Client: What surface does the binder cover on our target, a CAP domain-containing protein from Actinomycetes?

The target sequence is: MVNAERAKAGCSPVKLDSRLSKAAQLHSEDMSANDYFSHTSQDGRTFTDRAAAQGVDNAGAENIARGQSSAQSVMDAWMNSEGHRANILNCGLKTMGLGVVTSDWTWTQMFGW

The starting minibinder is: QLSKRQRSALPIITAIVAGEPLDEEELEPAGRRIYQRYERGKDDPEFVRWFDENFAKIFAPLFQ

In silico complex, binder last:
């Protein structure tokens, strides 16, 4: 899905980074458990701070979503939003991670340079 | 903390969203069956529509 859209835009495919996925998963869990929805954690951390905690010092973008109960539905939502779409189609990004909480379908996608 | 099955589900979902291959040998048997089913059918539009429409149901055993 992501790499198919990137190929259409002329970008190289992203590679999966489990450290970005861990950061993304922890953020989705935090948002679900504490009932908030924001790129900024309630303790003030940004996505770059969250990625750095997992050993990634070059996180470059983050997308979040809530309520989409399939991979295709979250991809459709992100690709229909100019800001989220721009992150997915940013050819300079090289890596990706993903987190999801399936009790309320809280998604976090992180990219690294 | 994530269960072993939840840990198996998240890599599969991540690989599907990214469009990247996954090493099946790292998966629990239930998760491996789901991933193999997806890999066999992902080029069939009817299968892809079914997989999307039933996504929550397909992955539910990995989270229960």

Consultant: It covers a largely hydrophobic patch of target strands, including Leu98, Val100, Trp105 and Trp107, bordered by helices and loops. The binder meets it mainly with its first and third helices. All structures and binding effects here are computed predictions, not experimental measurements.

Client: Take the binder mutations in turn. What about Ser8 to Asp with Ala56 to Pro?

Consultant: Predicted binding is essentially unchanged, so the starting design remains the parent sequence. Position 8, in the first helix, makes no steady target contact either way. In the third helix, proline rests on target Trp105 as alanine does.

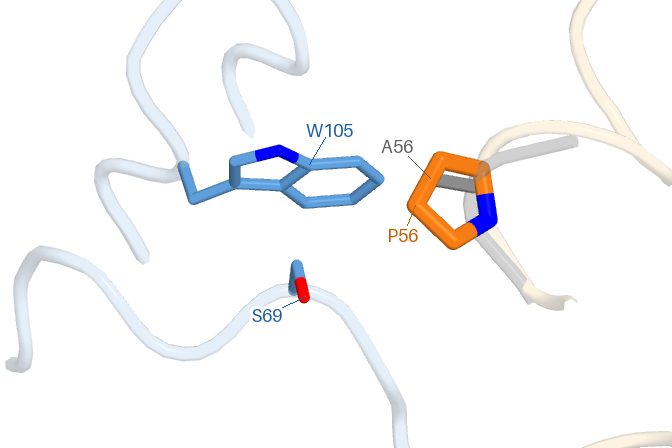
Ala56 to Pro near target Ser69 and Trp105, with the old side chain gray, the new one orange and target residues blue. Each close-up shows one of several predicted models, with close polar atoms joined by dashes; the description keeps to bonds found in a majority of the models.

Client: Leu2 to Gln with Phe55 to Trp?

Consultant: This mutant ranks lower. Glutamine loses the N-terminal leucine's faint contact with target Gln25 and Glu29. In the third helix, tryptophan keeps phenylalanine's contacts with target Ser70, Ala71 and Trp105 and adds Ser69, but binder Ala56 loses Trp105. The larger ring may displace its neighbor.

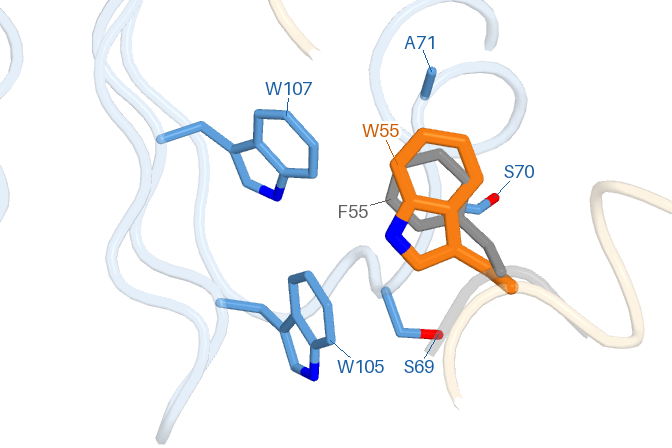
Phe55 to Trp beside target Ser69, Ser70, Ala71 and Trp105.

Client: How does Val17 to Lys fare with Gly19 to His?

Consultant: Predicted binding is greatly reduced, and no reliable pose emerges. Val17, in the first helix, normally sits against target Ala71, Met75 and Leu98, probably a poor home for a charge. Histidine also adds bulk to the following loop, where glycine grazes target Met1 and Asn3.

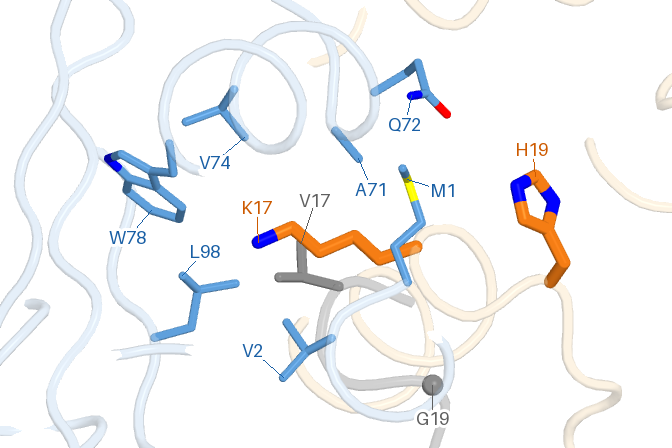
Val17 to Lys and Gly19 to His near target Met1, Val2, Ala71 and Leu98.

Client: Gly19 to Ala with Glu20 to Met?

Consultant: The predicted effect is strongly negative, leaving the binder's placement uncertain. Loop residue Glu20 hydrogen-bonds to target Asn3 and lies against Leu16, and methionine is poorly suited to that bond. The loop may also need glycine's backbone freedom.

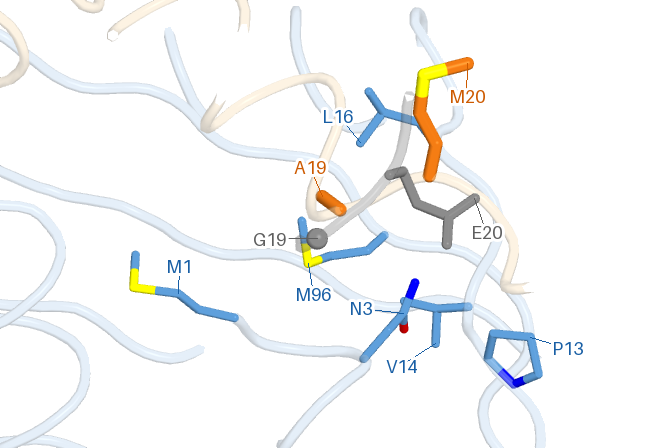
Gly19 to Ala and Glu20 to Met near target Met1, Asn3 and Leu16.

Client: And Ala18 to Leu with Phe63 to Leu?

Consultant: It ranks about level, so the parent sequence stays. Leu18, in the first helix, keeps the backbone-to-backbone hydrogen bond with target Asn3 and the packing on Leu16 and Met96. It gains target Val14 but drops another bond to Asn3, while binder Thr14 and Glu20 lose target Leu16, so gains and losses may cancel. Leu63, in the third helix, still meets target Thr102.

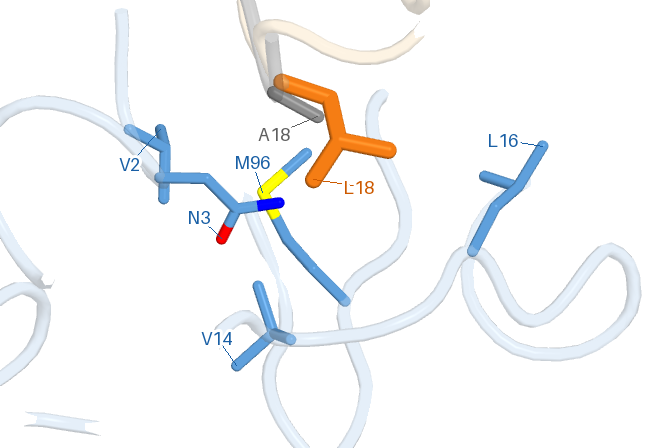
Ala18 to Leu among target Asn3, Val14, Leu16 and Met96.

Client: What about Gly31 to Ala with Trp50 to Phe?

Consultant: Predicted binding hardly moves. These positions, in the second and third helices, have no steady target contact before or after. Binder Glu20 slips off target Leu16 at no evident cost.

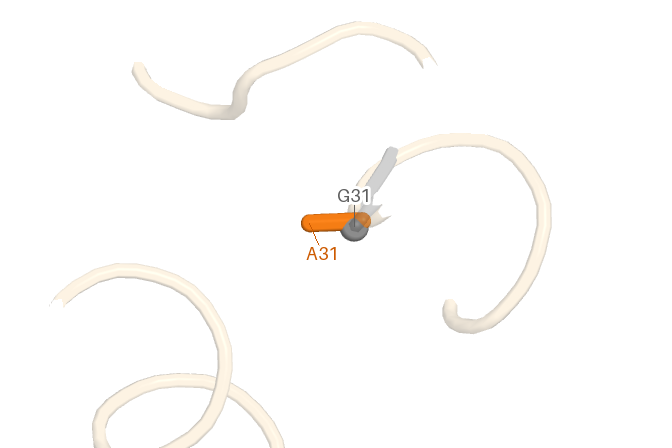
Gly31 to Ala, with no target residue close enough to draw.

Client: Leu10 to Ile with Ala15 to Val, both in the first helix?

Consultant: That pair underperforms in silico. Leucine packs against target Gln25, whereas isoleucine only brushes Gln25, Leu98 and Val100. Valine firms up alanine's light contact with target Leu16. Both newcomers branch close to the backbone, which may suit the helix less well.

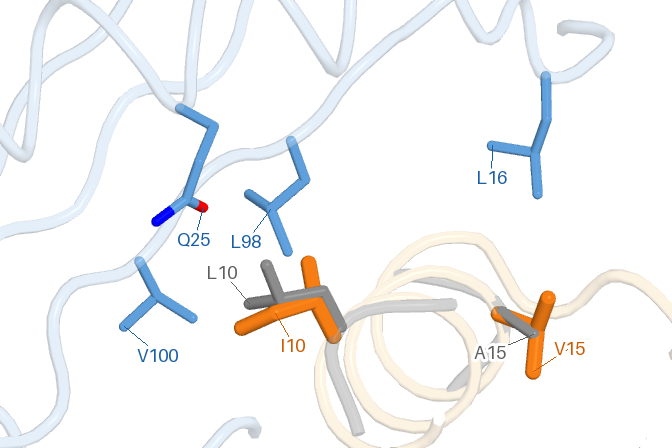
Leu10 to Ile and Ala15 to Val near target Leu16, Gln25, Leu98 and Val100.

Client: Val17 to Leu with Phe63 to Tyr?

Consultant: The ranking is about the same, and neither is kept. Leucine preserves the backbone hydrogen bond to target Val2 and the packing against Ala71, Met75 and Leu98, so this spot seems to accept a somewhat larger hydrophobe. Tyrosine still meets target Thr102, though binder Ala18 loses target Met96.

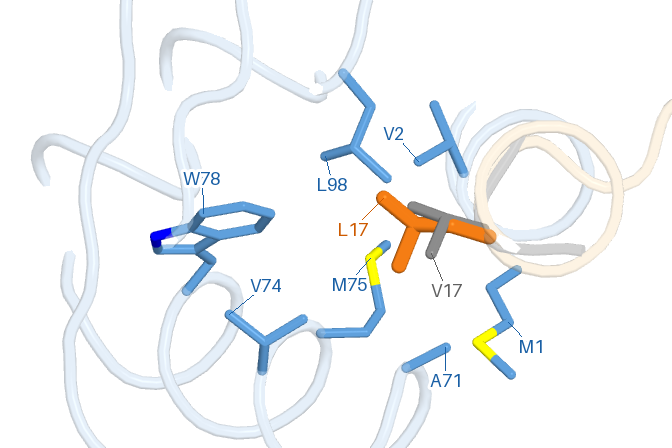
Val17 to Leu among target Val2, Ala71, Met75 and Leu98.

Client: How about Glu20 to Arg with Phe55 to Met?

Consultant: It ranks far lower, without a dependable pose. Arginine reverses the charge of the residue bonded to target Asn3, and methionine replaces the flat ring against target Trp105 with a flexible chain. Either could be responsible.

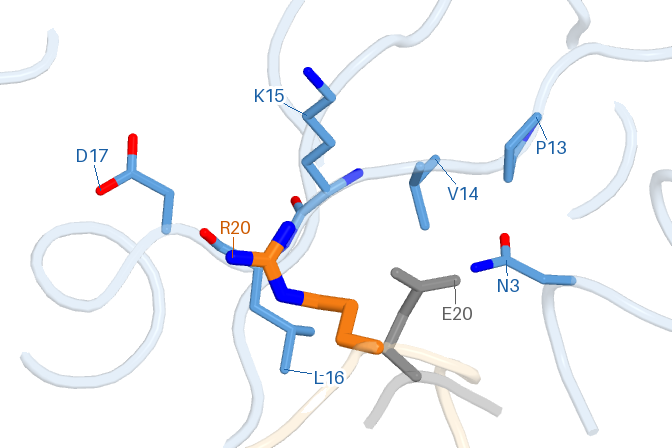
Glu20 to Arg, laid onto the parent sequence's pose, near target Asn3, Lys15 and Leu16.

Client: Ile16 to Tyr with Asp52 to Gln?

Consultant: The mutant underperforms badly in silico. Tyrosine, in the first helix, packs against target Met1 and Ala71, which isoleucine only skims. In the third helix, glutamine stays against target Gln72 but trades aspartate's hydrogen bond to Ser70 for one to Gln72. The Ser70 bond may matter, or tyrosine may crowd the interface.

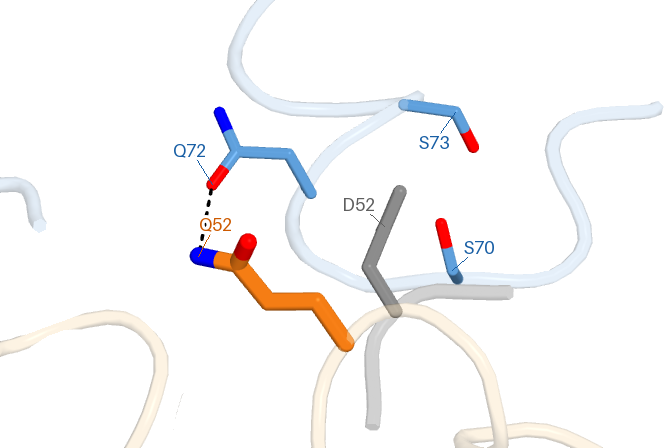
Asp52 to Gln beside target Ser70, Gln72 and Ser73.

Client: Ile13 to Tyr with Ala18 to Glu?

Consultant: Predicted binding is sharply reduced, and the complex cannot be modelled with confidence. Ile13, in the first helix, fits against target Val100 and Trp107, where tyrosine may be too large. Glutamate would bring charge up to hydrophobic target Leu16 and Met96.

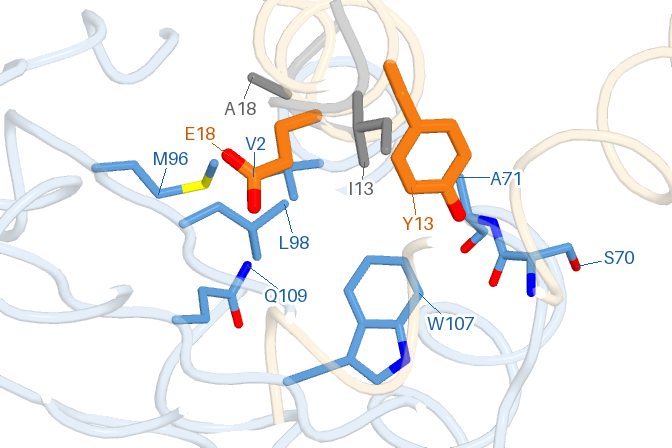
Ile13 to Tyr and Ala18 to Glu, laid onto the parent sequence's pose, near target Met96, Leu98 and Trp107.

Client: What happens with Asp52 to Glu and Phe55 to Leu?

Consultant: The predicted effect is strongly negative, with no clear docking position. Glutamate keeps the charge but may be too long for the bond to target Ser70. Leucine stays hydrophobic but lacks the ring that lies against target Ala71 and Trp105.

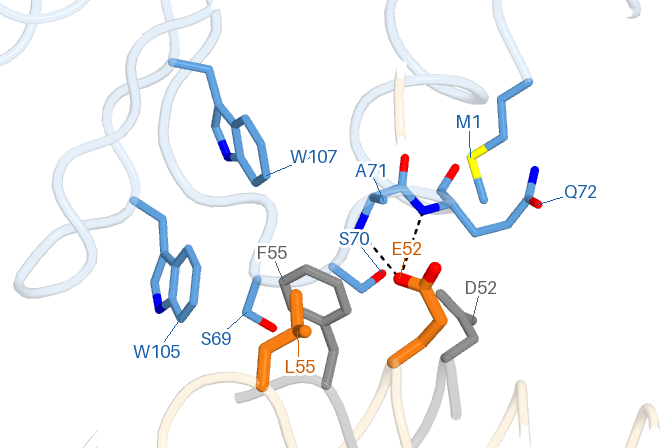
Asp52 to Glu and Phe55 to Leu near target Ser70, Ala71, Gln72 and Trp105.

Client: Ala9 to Gly with Ala56 to Pro?

Consultant: This one ranks higher and becomes the parent sequence. The contacts don't explain why: position 9, in the first helix, has no steady target partner, and proline keeps alanine's contact with target Trp105. Proline gave no gain alongside Asp8, but neither mutation appears alone, so the credit stays with the pair.

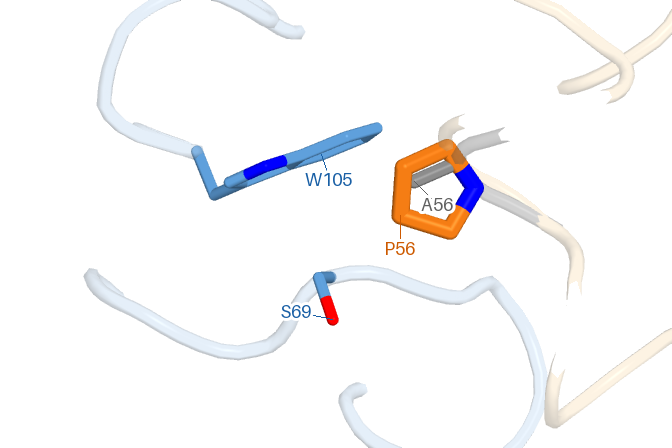
Ala56 to Pro beside target Ser69 and Trp105.

Client: On that background, Gly19 to His with Asp52 to Gln?

Consultant: It ranks far below the new parent sequence, and its pose is unresolved. Histidine may crowd the loop beside target Met1 and Asn3, while glutamine removes the aspartate bonded to target Ser70. Each has already appeared in another poorly ranked pair.

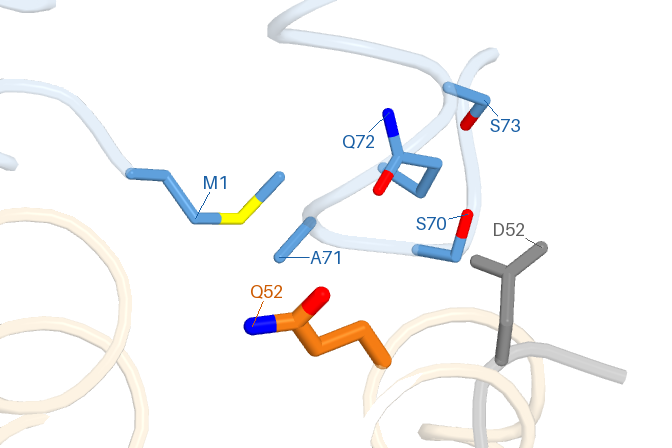
Asp52 to Gln near target Ser70, Ala71 and Gln72.

Client: Thr14 to Ile with Ala18 to Val?

Consultant: Predicted binding is about unchanged, so both are left behind. Isoleucine, in the first helix, packs against target Leu16 and Leu98 as threonine does, suggesting the hydroxyl is dispensable. Valine stays against target Leu16 and Met96, with backbone-to-backbone bonds to Asn3 and now Val2, though the other Asn3 bond goes.

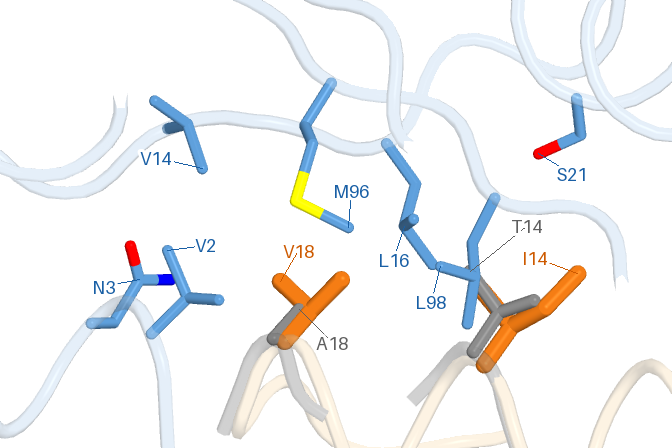
Thr14 to Ile and Ala18 to Val near target Val2, Asn3, Leu16, Met96 and Leu98.

Client: Ala18 to Arg with Phe55 to His?

Consultant: The mutant falls far down the ranking and has no trustworthy pose. Arginine would put a long, charged chain by target Leu16 and Met96. Histidine keeps a ring but is smaller and more polar, perhaps a poorer partner for target Ala71 and Trp105.

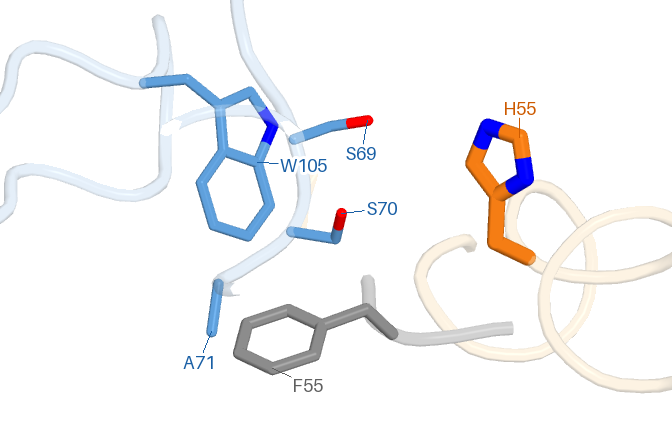
Phe55 to His, laid onto the parent sequence's pose, near target Ser69, Ser70, Ala71 and Trp105.

Client: Thr14 to Asp with Glu20 to Phe?

Consultant: Predicted binding is reduced. Aspartate gains a hydrogen bond to target Ser21 but remains against Leu16 and Leu98, where its charge may be costly. Phenylalanine packs against target Lys15 and Leu16 and gives up the Asn3 bond. New contacts need not repay lost ones.

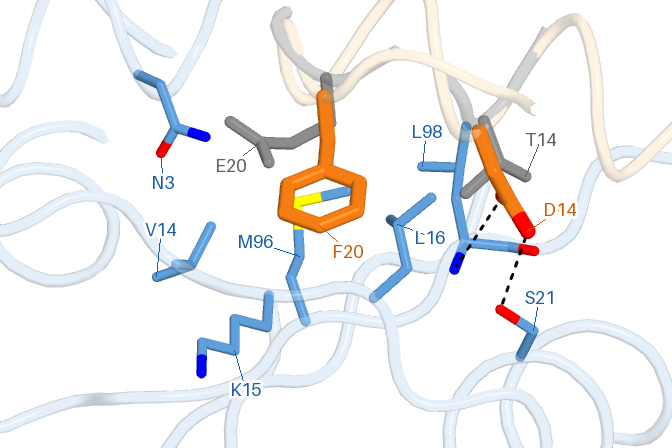
Thr14 to Asp and Glu20 to Phe near target Asn3, Lys15, Leu16, Ser21 and Leu98.

Client: And Pro11 to Leu with Glu39 to Leu?

Consultant: The pair outperforms the parent sequence by a wide margin in silico, and both mutations are carried forward. Neither position steadily touches the target, before or after. Leucine might regularize the first helix at 11 or help the second helix pack at 39, but that is inference.

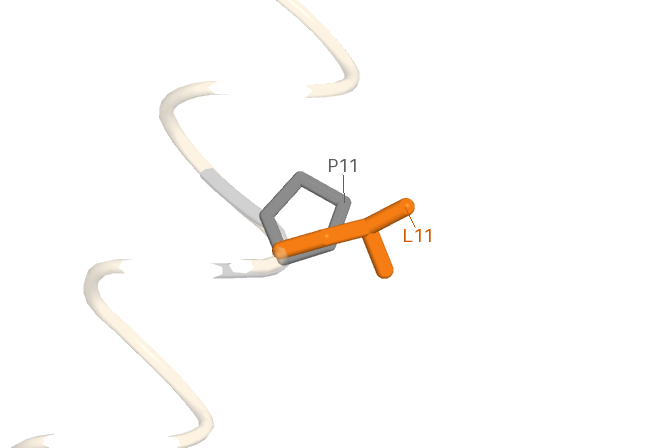
Pro11 to Leu, with no target residue close enough to draw.

Client: Leu2 to Ile with Ile13 to Arg?

Consultant: The predicted effect is heavily negative, with no convincing pose. Leu2 makes only glancing contact with target Gln25 and Glu29, so the likelier cause is arginine's charge against target Val100 and Trp107, though the pair doesn't isolate it.

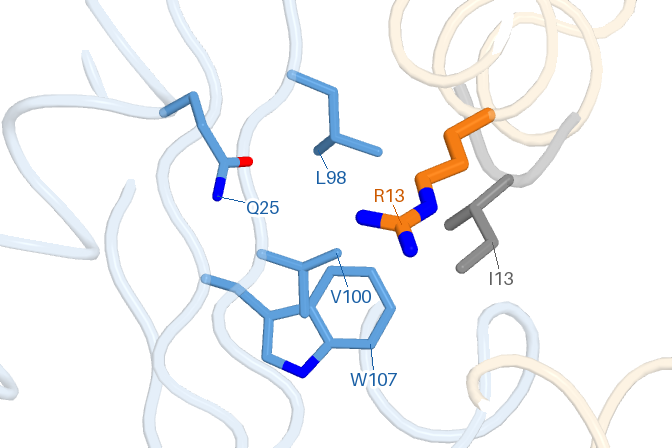
Ile13 to Arg near target Gln25, Leu98, Val100 and Trp107.

Client: Which design is best overall?

Consultant: The one carrying Ala9 to Gly, Pro11 to Leu, Glu39 to Leu and Ala56 to Pro. It ranks far above the start, with a confidently predicted interface.

Its sequence is: QLSKRQRSGLLIITAIVAGEPLDEEELEPAGRRIYQRYLRGKDDPEFVRWFDENFPKIFAPLFQ

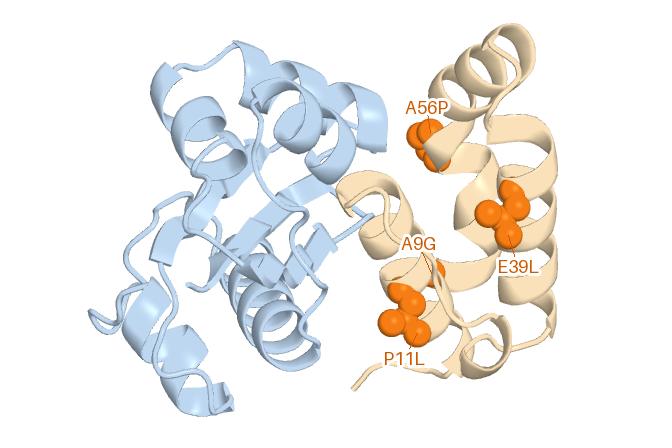
The final complex, with the target pale blue, the binder pale orange and side chains that differ from the start as orange spheres.

Client: So what does this target want from a binder?

Consultant: The predictions favor a hydrophobic face on the first helix: Leu10 against target Gln25 and Val100, Ile13 against Val100 and Trp107, threonine or isoleucine at 14, valine or leucine at 17, and alanine, valine or leucine at 18. The backbone at 17 and 18 bonds to target Val2 and Asn3.

They also favor keeping Gly19, Glu20 for its bond to target Asn3, Asp52 for its bond to target Ser70, and Phe55 against target Ala71 and Trp105. Position 56 takes alanine or proline, and 63 takes phenylalanine, leucine or tyrosine.

Avoid charge at 13, 14, 17 and 18, a large ring at 13, and longer side chains at 52, bearing in mind that all the evidence comes from paired mutations. Look beyond the contacts too, since the largest predicted gain comes from positions with no steady target partner.